Engineer: The target is a DUF4279 domain-containing protein from Actinokineospora alba, and the binder is a nanobody.

Target sequence: MPTVRIRQYVYLGLVSRQVSAAEVTARLGVEPDRVRVRGARSTRPPIPVFHAWEVVCDEPRLRVDEQLARVVHRLTPHHAEIVALARELRSADPQHGGAVMRVVRYLAAEDGAEEELSSPDARLQKLPGQHHLLSWTVDREVLEFLSAVEATLDVDEYG

Starting nanobody: QVQLVETGGGLVQPGGSLRLSCAASGFNFRKNIVGWARQVPGKGLEWVSYINIVGETYYQDSVKGRFTISRDNAKSTVYLQMNSLKPEDTAVYYCATYNEFLLPEDNFASWGQGTQVTVSS

Structure prediction before any mutation:
């Protein structure tokens, strides 16, 4: 029976076709973990399509809610500036600009975490496909942050 | 699992037309750049056309005015209408998708198996 092996990460991105990640860094005073530069791989046509400024948590063995909390806690000291900038970016590009919180999960990754815990009661067994990292919540603090920056929460899961 | 299945290739005379289709599954089609590349014998792989998530289209100079890309997000399908075909358009055509929102180490283009287009008199 194959075991569930999970690799997952989350990030908050500030996305724009007009405002660069360098400009976001300068305005926020916060260094991102990752940037995307519109057109860095091809300028005609631009690939990537968007500039992006991203703060990432990919700590292994953390639940998604723990990863979300890490990202939000890192950004909370800059809350007012991020809210203002995210709204500006969305106003300039209402369909695609602004803030997004992304959750990416690979549930059958060769390098993913597996749970090998045995039950202290021999009559209790883990069901196939159980894993302590499968469940997660969006806590109130995270919900409030996402609402303030008017972010979407996008989840991509791969089996 | 990401899957891309190309159809619509074949043998056609110069000046003829073909319409390629690519059915996609296993990912959120609307969040991906989708398009077509071709493998011309002896020349390697080259992008032909793509359409991004905001609906903007790109065409290689050699196909502009002859090829038209479109997407139908409800059917998770991308199309390439190829008109005024020339012998130099002979190639295996691959449908491809790219999600720029994944981390760089996860951000591989996904490809189908290809469909042969042969333009010959």
């Amino acid at each position: 029976m194959p075991t569930v092996r999970i690799r997952q990460y989350v990030y908050l991105g500030l996305v724009s076709r007009q405002v660069s990640a360098a400009e976001v860094t300068a305005r926020l005073g916060v260094e991102p973990d990752r940037v995307r530069v519109r057109g860095a791989r091809s300028t005609r046509p631009p690939i990537p399509v968007f500039h992006a400024w991203e703060v990432v948590c990919d700590e292994p063995r953390l639940r998604v809610d723990e990863q979300l909390a890490r990202v939000v806690h890192r950004l909370t000291p800059h809350h007012a500036e991020i809210v203002a900038l995210a709204r500006e970016l969305r106003s300039a590009d209402p369909q695609h600009g602004g803030a997004v919180m992304r959750v990416v999960r690979y549930l059958a990754a060769e390098d993913g975490a597996e749970e090998e815990l045995s039950s202290p009661d021999a009559r209790l067994q883990k069901l196939p496909g159980q894993h302590h990292l499968l469940s997660w919540t969006v806590d109130r603090e995270v919900l409030e942050f996402l609402s303030a920056v008017e972010a979407t929460l996008d989840v991509d899961e791969y089996g | 699992q990401v899957q891309l299945v190309e159809t619509g290739g074949g043998l056609v005379q110069p000046g003829g037309s073909l319409r390629l289709s690519c059915a996609a599954s296993g990912f959120n089609f609307r969040k991906n750049i989708v398009g077509w590349a071709r493998q011309v014998p002896g020349k390697g792989l080259e992008w032909v056309s793509y359409i991004n998530i905001v609906g903007e289209t790109y065409y290689q100079d050699s196909v502009k005015g002859r090829f038209t890309i479109s997407r139908d997000n409800a059917k998770s399908t991308v199309y390439l209408q190829m008109n005024s075909l020339k012998p130099e358009d002979t190639a295996v055509y691959y449908c491809a998708t790219y999600n720029e929102f994944l981390l760089p180490e996860d951000n591989f283009a996904s490809w189908g198996q290809g469909t042969q287009v042969t333009v010959s008199s």

What is the site like?

Analyst: It spans several strands, bearing arginines, tyrosines and acidic residues, and nearby loops, one with a nonpolar stretch from target Pro45 to Phe50. Numbering runs sequentially along each chain, with no antibody scheme. All structures and binding effects here are computed, and none is experimentally tested. Each step makes replacements in the parent, the best nanobody so far.

Engineer: What does leucine 103 to proline do in CDR3?

Analyst: Leu103 lies against target Tyr9 and Arg34, with a backbone hydrogen bond to Tyr9. The predicted effect is neutral, and the parent stays. Proline keeps only the packing against Tyr9, so the other contacts seem dispensable in this design.

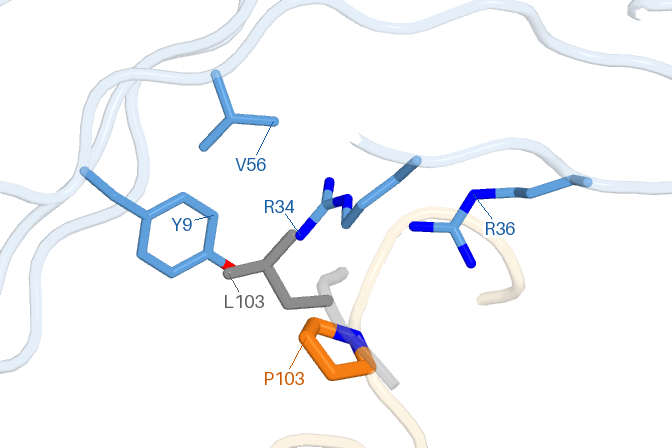
Leucine 103 to proline near target Tyr9 and Arg34, with the old side chain gray, the new one orange and target residues blue. The close-ups each come from a single predicted structure, whose polar contacts are dashed; the text counts only contacts that most of the models share.

Engineer: And glutamate 100 to methionine with aspartate 106 to phenylalanine, both in CDR3?

Analyst: Glu100 hydrogen-bonds to the backbone of target Val49 and Phe50. Asp106 forms a salt bridge with target Arg7 and hydrogen bonds with target Tyr9 and Tyr106. The predicted effect is strongly negative. No reliable binding arrangement emerges, plausibly because nonpolar side chains cannot supply those bonds.

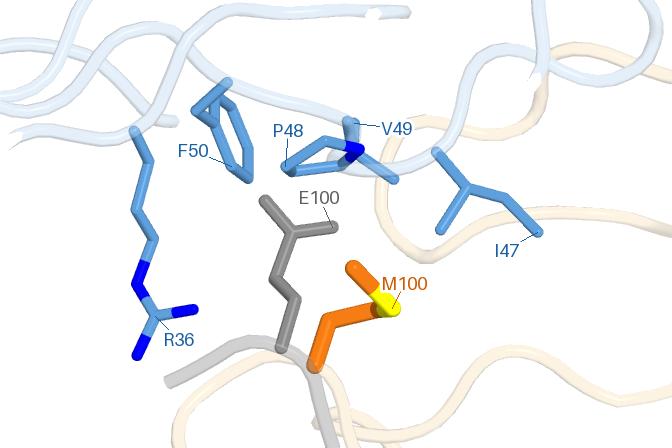
Glutamate 100 to methionine near target Arg36, Val49 and Phe50.

Engineer: What about glutamate 100 to phenylalanine alone?

Analyst: Besides those hydrogen bonds, Glu100 rests against target Pro48 and Val49, and its backbone bonds to target Arg36. This replacement has a negative predicted effect. The nanobody's placement becomes uncertain, which suggests the target loop needs a hydrogen-bond acceptor here.

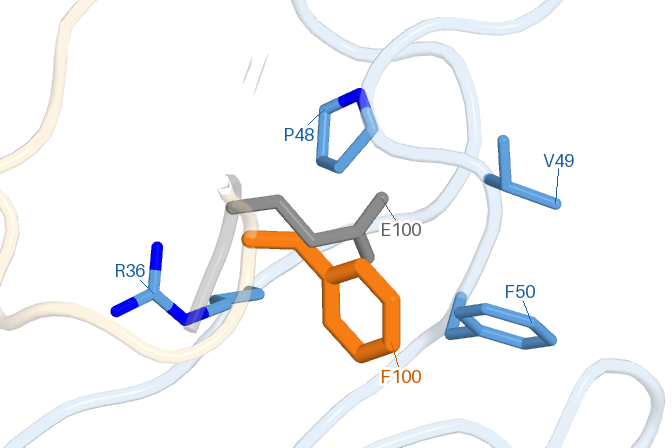
Glutamate 100 to phenylalanine beside target Pro48, Val49 and Phe50.

Engineer: In CDR2, how do valine 54 to tyrosine and glutamate 56 to aspartate fare?

Analyst: Val54 touches target Arg17 and His96, while Glu56 pairs with that arginine. Together their predicted effect is negative, and there is no dependable structure to inspect. Tyrosine may be too bulky, or aspartate too short.

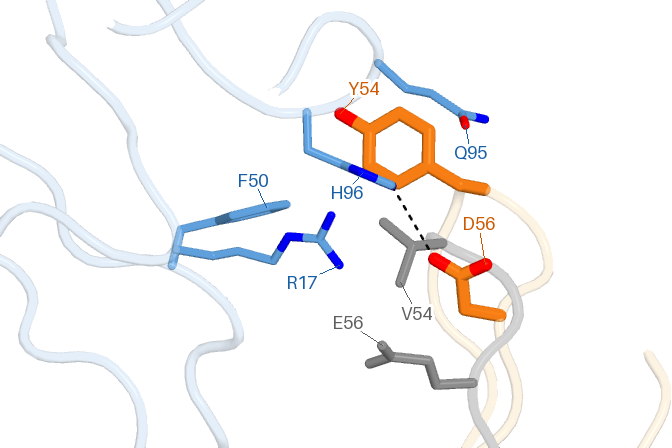
Valine 54 to tyrosine and glutamate 56 to aspartate near target Arg17 and His96.

Engineer: Take asparagine 52 to serine with glutamate 100 to tyrosine.

Analyst: Asn52, in CDR2, and Glu100 both contact target Val49. The predicted effect is negative. The complex is too uncertain to read, but losing the glutamate's hydrogen bonds may again contribute.

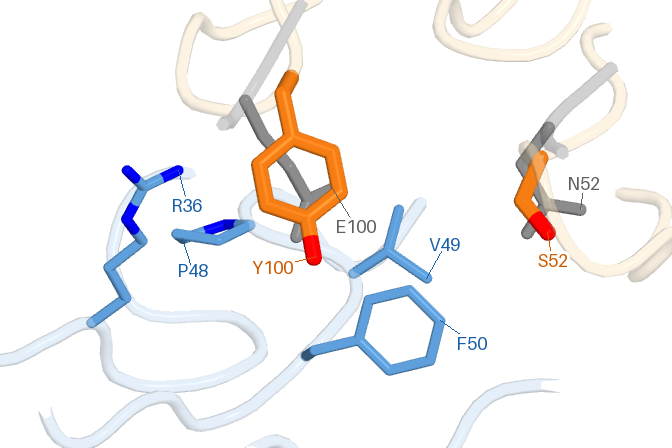
Asparagine 52 to serine and glutamate 100 to tyrosine around target Val49 and Phe50.

Engineer: What happens with phenylalanine 101 to tyrosine in CDR3?

Analyst: Phe101 sits against target Phe50 and Arg102, its backbone bonded to target Tyr11 and Arg36. The step comes out negative in the prediction, with no trustworthy placement. The added hydroxyl may be poorly accommodated.

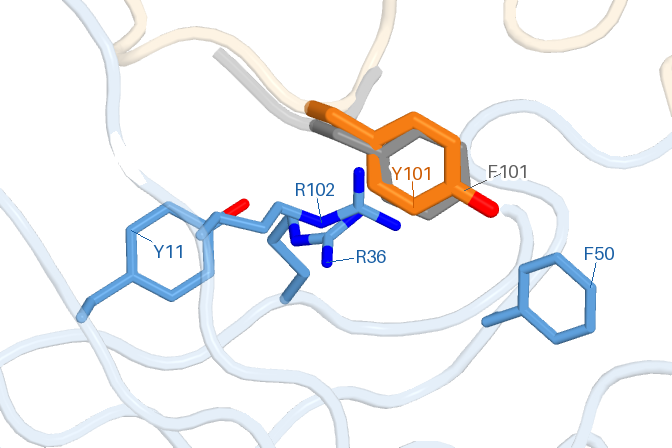
Phenylalanine 101 to tyrosine near target Phe50 and Arg102.

Engineer: And glutamate 56 to tryptophan with phenylalanine 101 to glutamate?

Analyst: Glu56 supplies the salt bridge to target Arg17, and Phe101 the ring against target Phe50 and Arg102. A negative effect is predicted. New contacts cannot be assigned, though losing either the charge pair or the aromatic packing could be responsible.

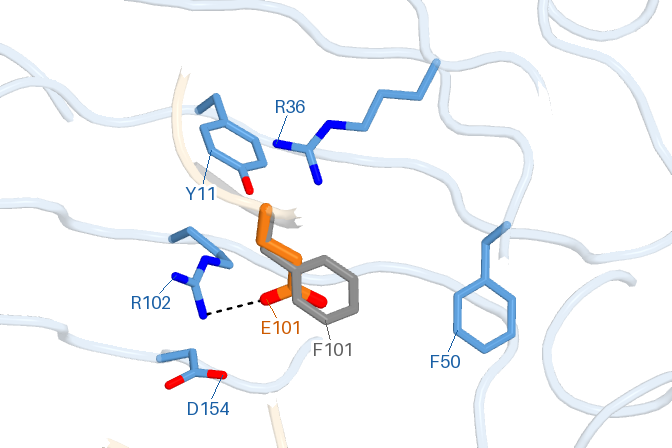
Phenylalanine 101 to glutamate near target Phe50, Arg102 and Asp154.

Engineer: Suppose phenylalanine 101 to tyrosine comes with leucine 103 to methionine.

Analyst: The old residues bond through their backbones to target Tyr11 and Tyr9, respectively. The predicted effect is negative, and the binding arrangement is unresolved. Methionine apparently does not compensate for the tyrosine.

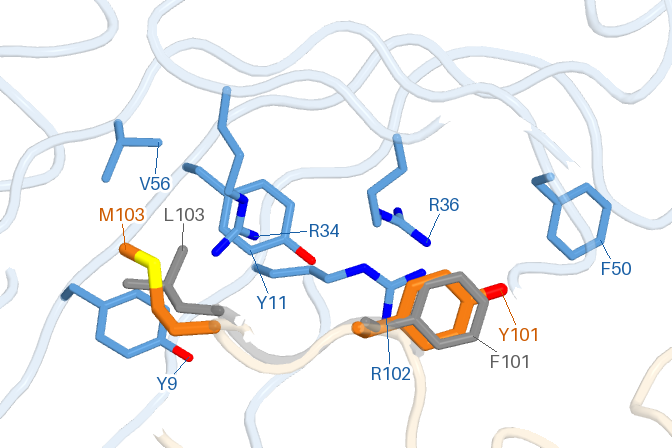
Phenylalanine 101 to tyrosine and leucine 103 to methionine near target Tyr9, Tyr11 and Phe50.

Engineer: What about alanine 109 to isoleucine in CDR3?

Analyst: Ala109 has no consistent contact with the target. The predicted effect is positive, and this becomes the parent. Ile109 only grazes target Arg41. Meanwhile, binder Lys31 loses its salt bridge to target Asp156, and binder Phe101 and Leu102 lose their backbone bonds to target Arg36. The contacts do not explain the gain.

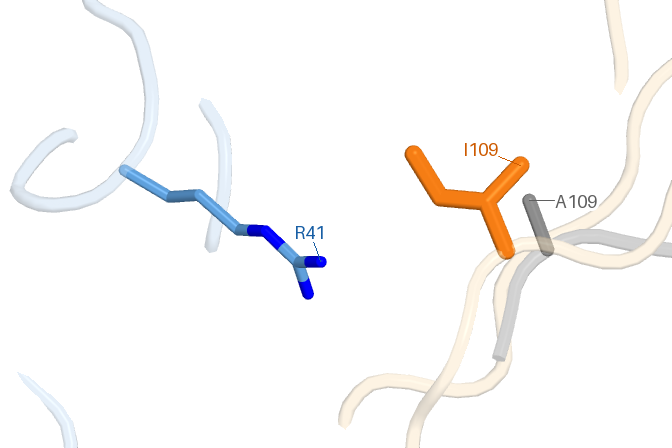
Alanine 109 to isoleucine beside target Arg41.

Engineer: How about asparagine 52 to phenylalanine with glutamate 56 to tyrosine?

Analyst: Asn52 touches target Val49, while Glu56 has no stable partner in this parent. The pair has a strongly negative predicted effect. Phe52 still meets Val49, Tyr56 finds no lasting contact, and the two backbone bonds to target Arg36 return. Two large rings might strain CDR2, but the contacts show no clear cause.

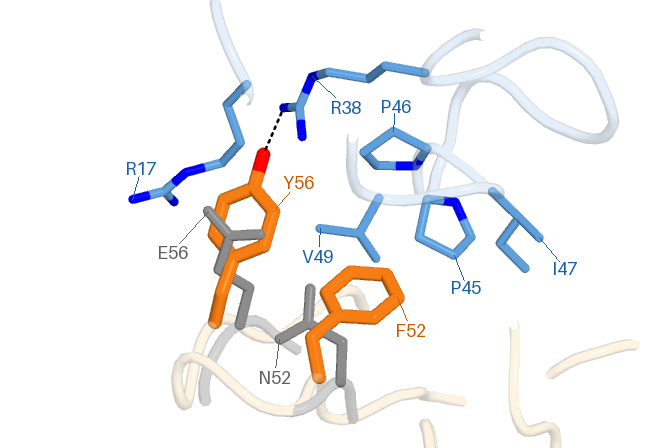
Asparagine 52 to phenylalanine and glutamate 56 to tyrosine near target Arg17 and Val49.

Engineer: What of phenylalanine 27 to aspartate, in CDR1, with phenylalanine 101 to tryptophan?

Analyst: Phe27 brushes target Tyr158, and Phe101 lies against target Arg36, Phe50 and Arg102. The prediction is essentially neutral, so neither is kept. Asp27 makes no regular contact, while Trp101 reaches target Val15 and regains the backbone bond to Arg36. Binder Lys31 recovers its salt bridge too. The larger ring seems to fit, without a net gain for the pair.

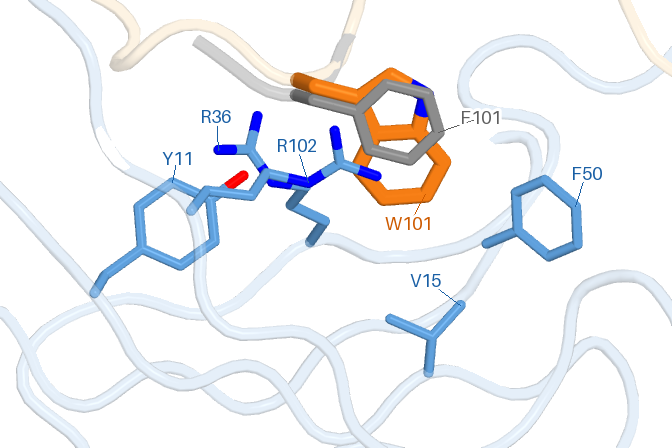
Phenylalanine 101 to tryptophan near target Val15, Phe50 and Arg102.

Engineer: And phenylalanine 27 to aspartate with glutamate 105 to proline?

Analyst: Phe27 has that light contact with target Tyr158. Glu105, in CDR3, pairs with target Arg34 but lies near the like-charged target Asp58. Here the predicted effect is positive, and both replacements enter the parent. Asp27 skims target Glu157, Pro105 has no persistent contact, and binder Lys31 regains its bridge to target Asp156. Proline may stiffen the loop or relieve repulsion, though its share is not isolated.

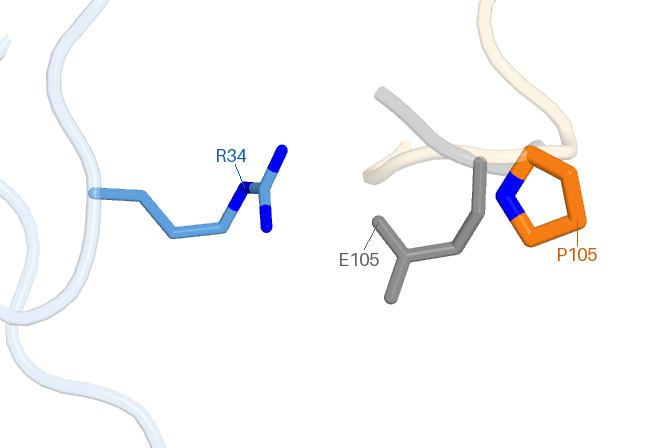
Glutamate 105 to proline beside target Arg34.

Engineer: What follows from asparagine 32 to tyrosine with leucine 103 to proline?

Analyst: Asn32, in CDR1, has no regular target partner. Leu103 now contacts target Tyr9, Tyr11, Arg34 and Val56. The predicted effect is negative. Tyr32 just reaches target Tyr158, while Pro103 loses Tyr11, Val56 and the backbone bond to Tyr9, and CDR2 contacts shift. Since proline was neutral earlier, either the tyrosine is costly or leucine matters more in this parent.

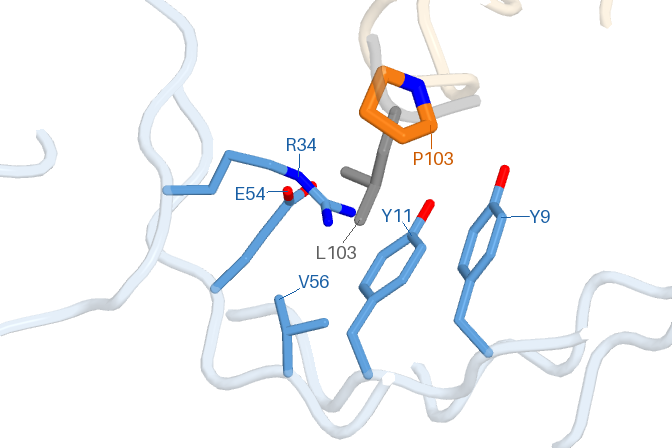
Leucine 103 to proline near target Tyr9, Tyr11, Arg34 and Val56.

Engineer: Consider asparagine 28 to serine with tyrosine 58 to valine.

Analyst: Asn28, in CDR1, hydrogen-bonds to target Asp156 and Tyr158. Tyr58, in CDR2, rests on target Arg44 and Pro45. For this pair the modelled effect is negative. Val58 keeps both neighbours, but Ser28 makes neither bond. The lost bonds or valine's smaller surface could account for it.

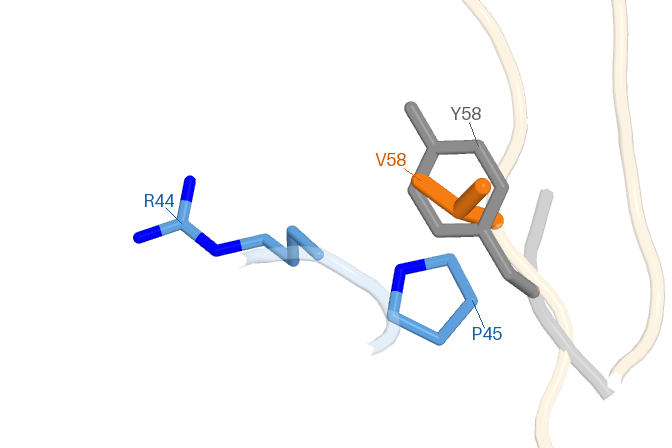
Tyrosine 58 to valine beside target Arg44 and Pro45.

Engineer: What does asparagine 107 to tyrosine do?

Analyst: This CDR3 residue bonds through its backbone to target Arg41. The predicted effect is strongly negative. Tyr107 loses that bond and makes only glancing contact with target Arg34 and Arg41. Asparagine may support a local backbone shape that the bulky ring disturbs.

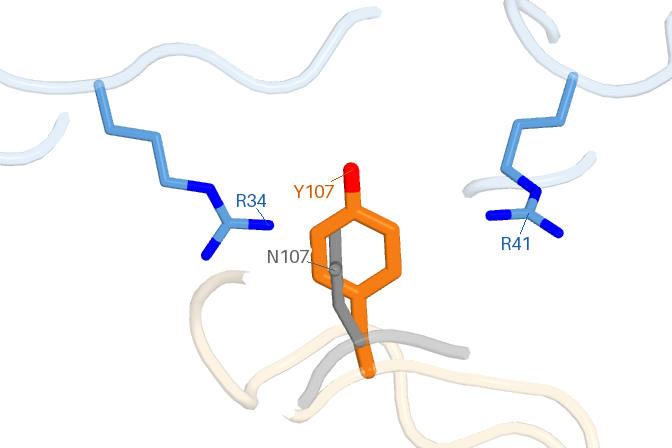
Asparagine 107 to tyrosine near target Arg34 and Arg41.

Engineer: And tyrosine 50 to methionine with valine 54 to threonine, in CDR2?

Analyst: Tyr50 covers target Pro45, Pro46 and Ile47 and bonds to the Pro46 backbone. Val54 touches target Arg17 and His96. The predicted effect is about neutral, leaving the parent unchanged. Met50 retains Pro45 and Ile47, and Thr54 retains His96, which may be enough packing.

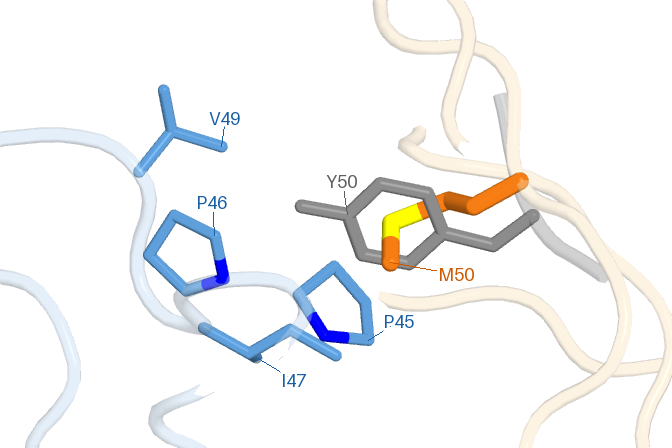
Tyrosine 50 to methionine beside target Pro45, Pro46 and Ile47.

Engineer: How does proline 104 to serine fare?

Analyst: Pro104, in CDR3, leans on target Arg34. Replacing it has a negative predicted effect. Serine scarcely reaches the arginine and probably leaves the loop more flexible.

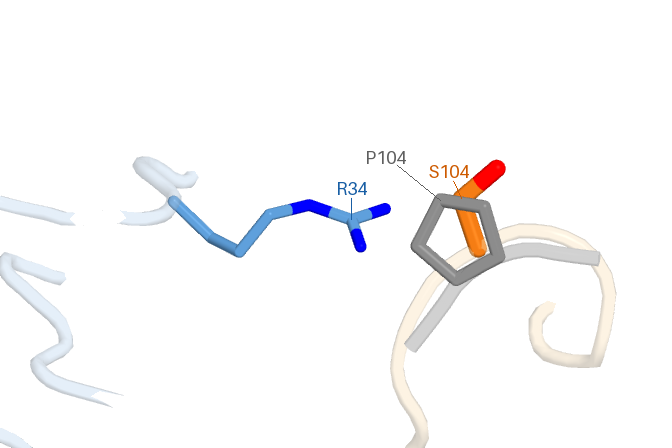
Proline 104 to serine beside target Arg34.

Engineer: What about phenylalanine 29 to isoleucine with phenylalanine 101 to tryptophan?

Analyst: Phe29, in CDR1, has no sustained target contact, and Phe101 meets target Arg36, Phe50 and Arg102. The predicted effect is positive, so both are kept. Ile29 likewise has no partner, while Trp101 preserves those contacts and adds target Val15. Binder Tyr98 gains a hydrogen bond to target Arg41. Fuller packing may help, but tryptophan was earlier part of a neutral pair, so neither replacement earns sole credit.

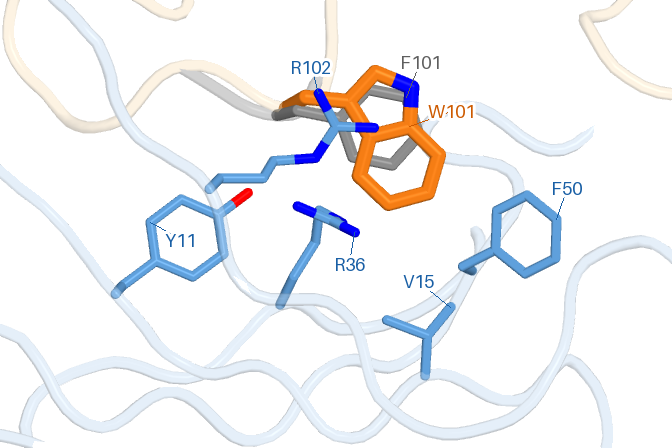
Phenylalanine 101 to tryptophan among target Val15, Arg36, Phe50 and Arg102.

Engineer: Which design is best overall?

Analyst: The one combining phenylalanine 27 to aspartate, phenylalanine 29 to isoleucine, phenylalanine 101 to tryptophan, glutamate 105 to proline and alanine 109 to isoleucine. Against the start, the predicted effect is strongly positive, and the interface is modelled with confidence.

Final nanobody: QVQLVETGGGLVQPGGSLRLSCAASGDNIRKNIVGWARQVPGKGLEWVSYINIVGETYYQDSVKGRFTISRDNAKSTVYLQMNSLKPEDTAVYYCATYNEWLLPPDNFISWGQGTQVTVSS

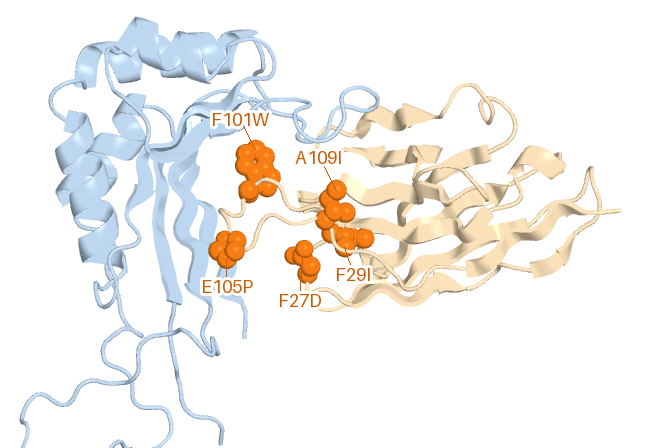
The whole final complex, with the target pale blue, the binder pale orange and side chains that differ from the start as orange spheres.

Engineer: So what does this target want from a binder?

Analyst: The predictions favor a CDR3 that combines acidic anchors with nonpolar packing. Binder Glu100 bonds to the target backbone at Val49 and Phe50, and binder Asp106 pairs with target Arg7, although it is never replaced alone. Binder position 101 suits phenylalanine or tryptophan against target Phe50 and Arg102. Binder Leu103 covers target Tyr9 and Tyr11, while binder Pro104 and Asn107 engage target Arg34 and Arg41, respectively.

In CDR2, they favor packing against the target's nonpolar loop, with tyrosine or apparently methionine at binder position 50, and modest side chains at 52 and 54. Residues with little direct contact can matter too, as binder Ile109 suggests.

They disfavor nonpolar or aromatic residues at binder position 100, tyrosine at 101 or 107, and serine at 104. Glutamate at 101 and extra rings in CDR2 also look best avoided, though that evidence comes only from paired replacements.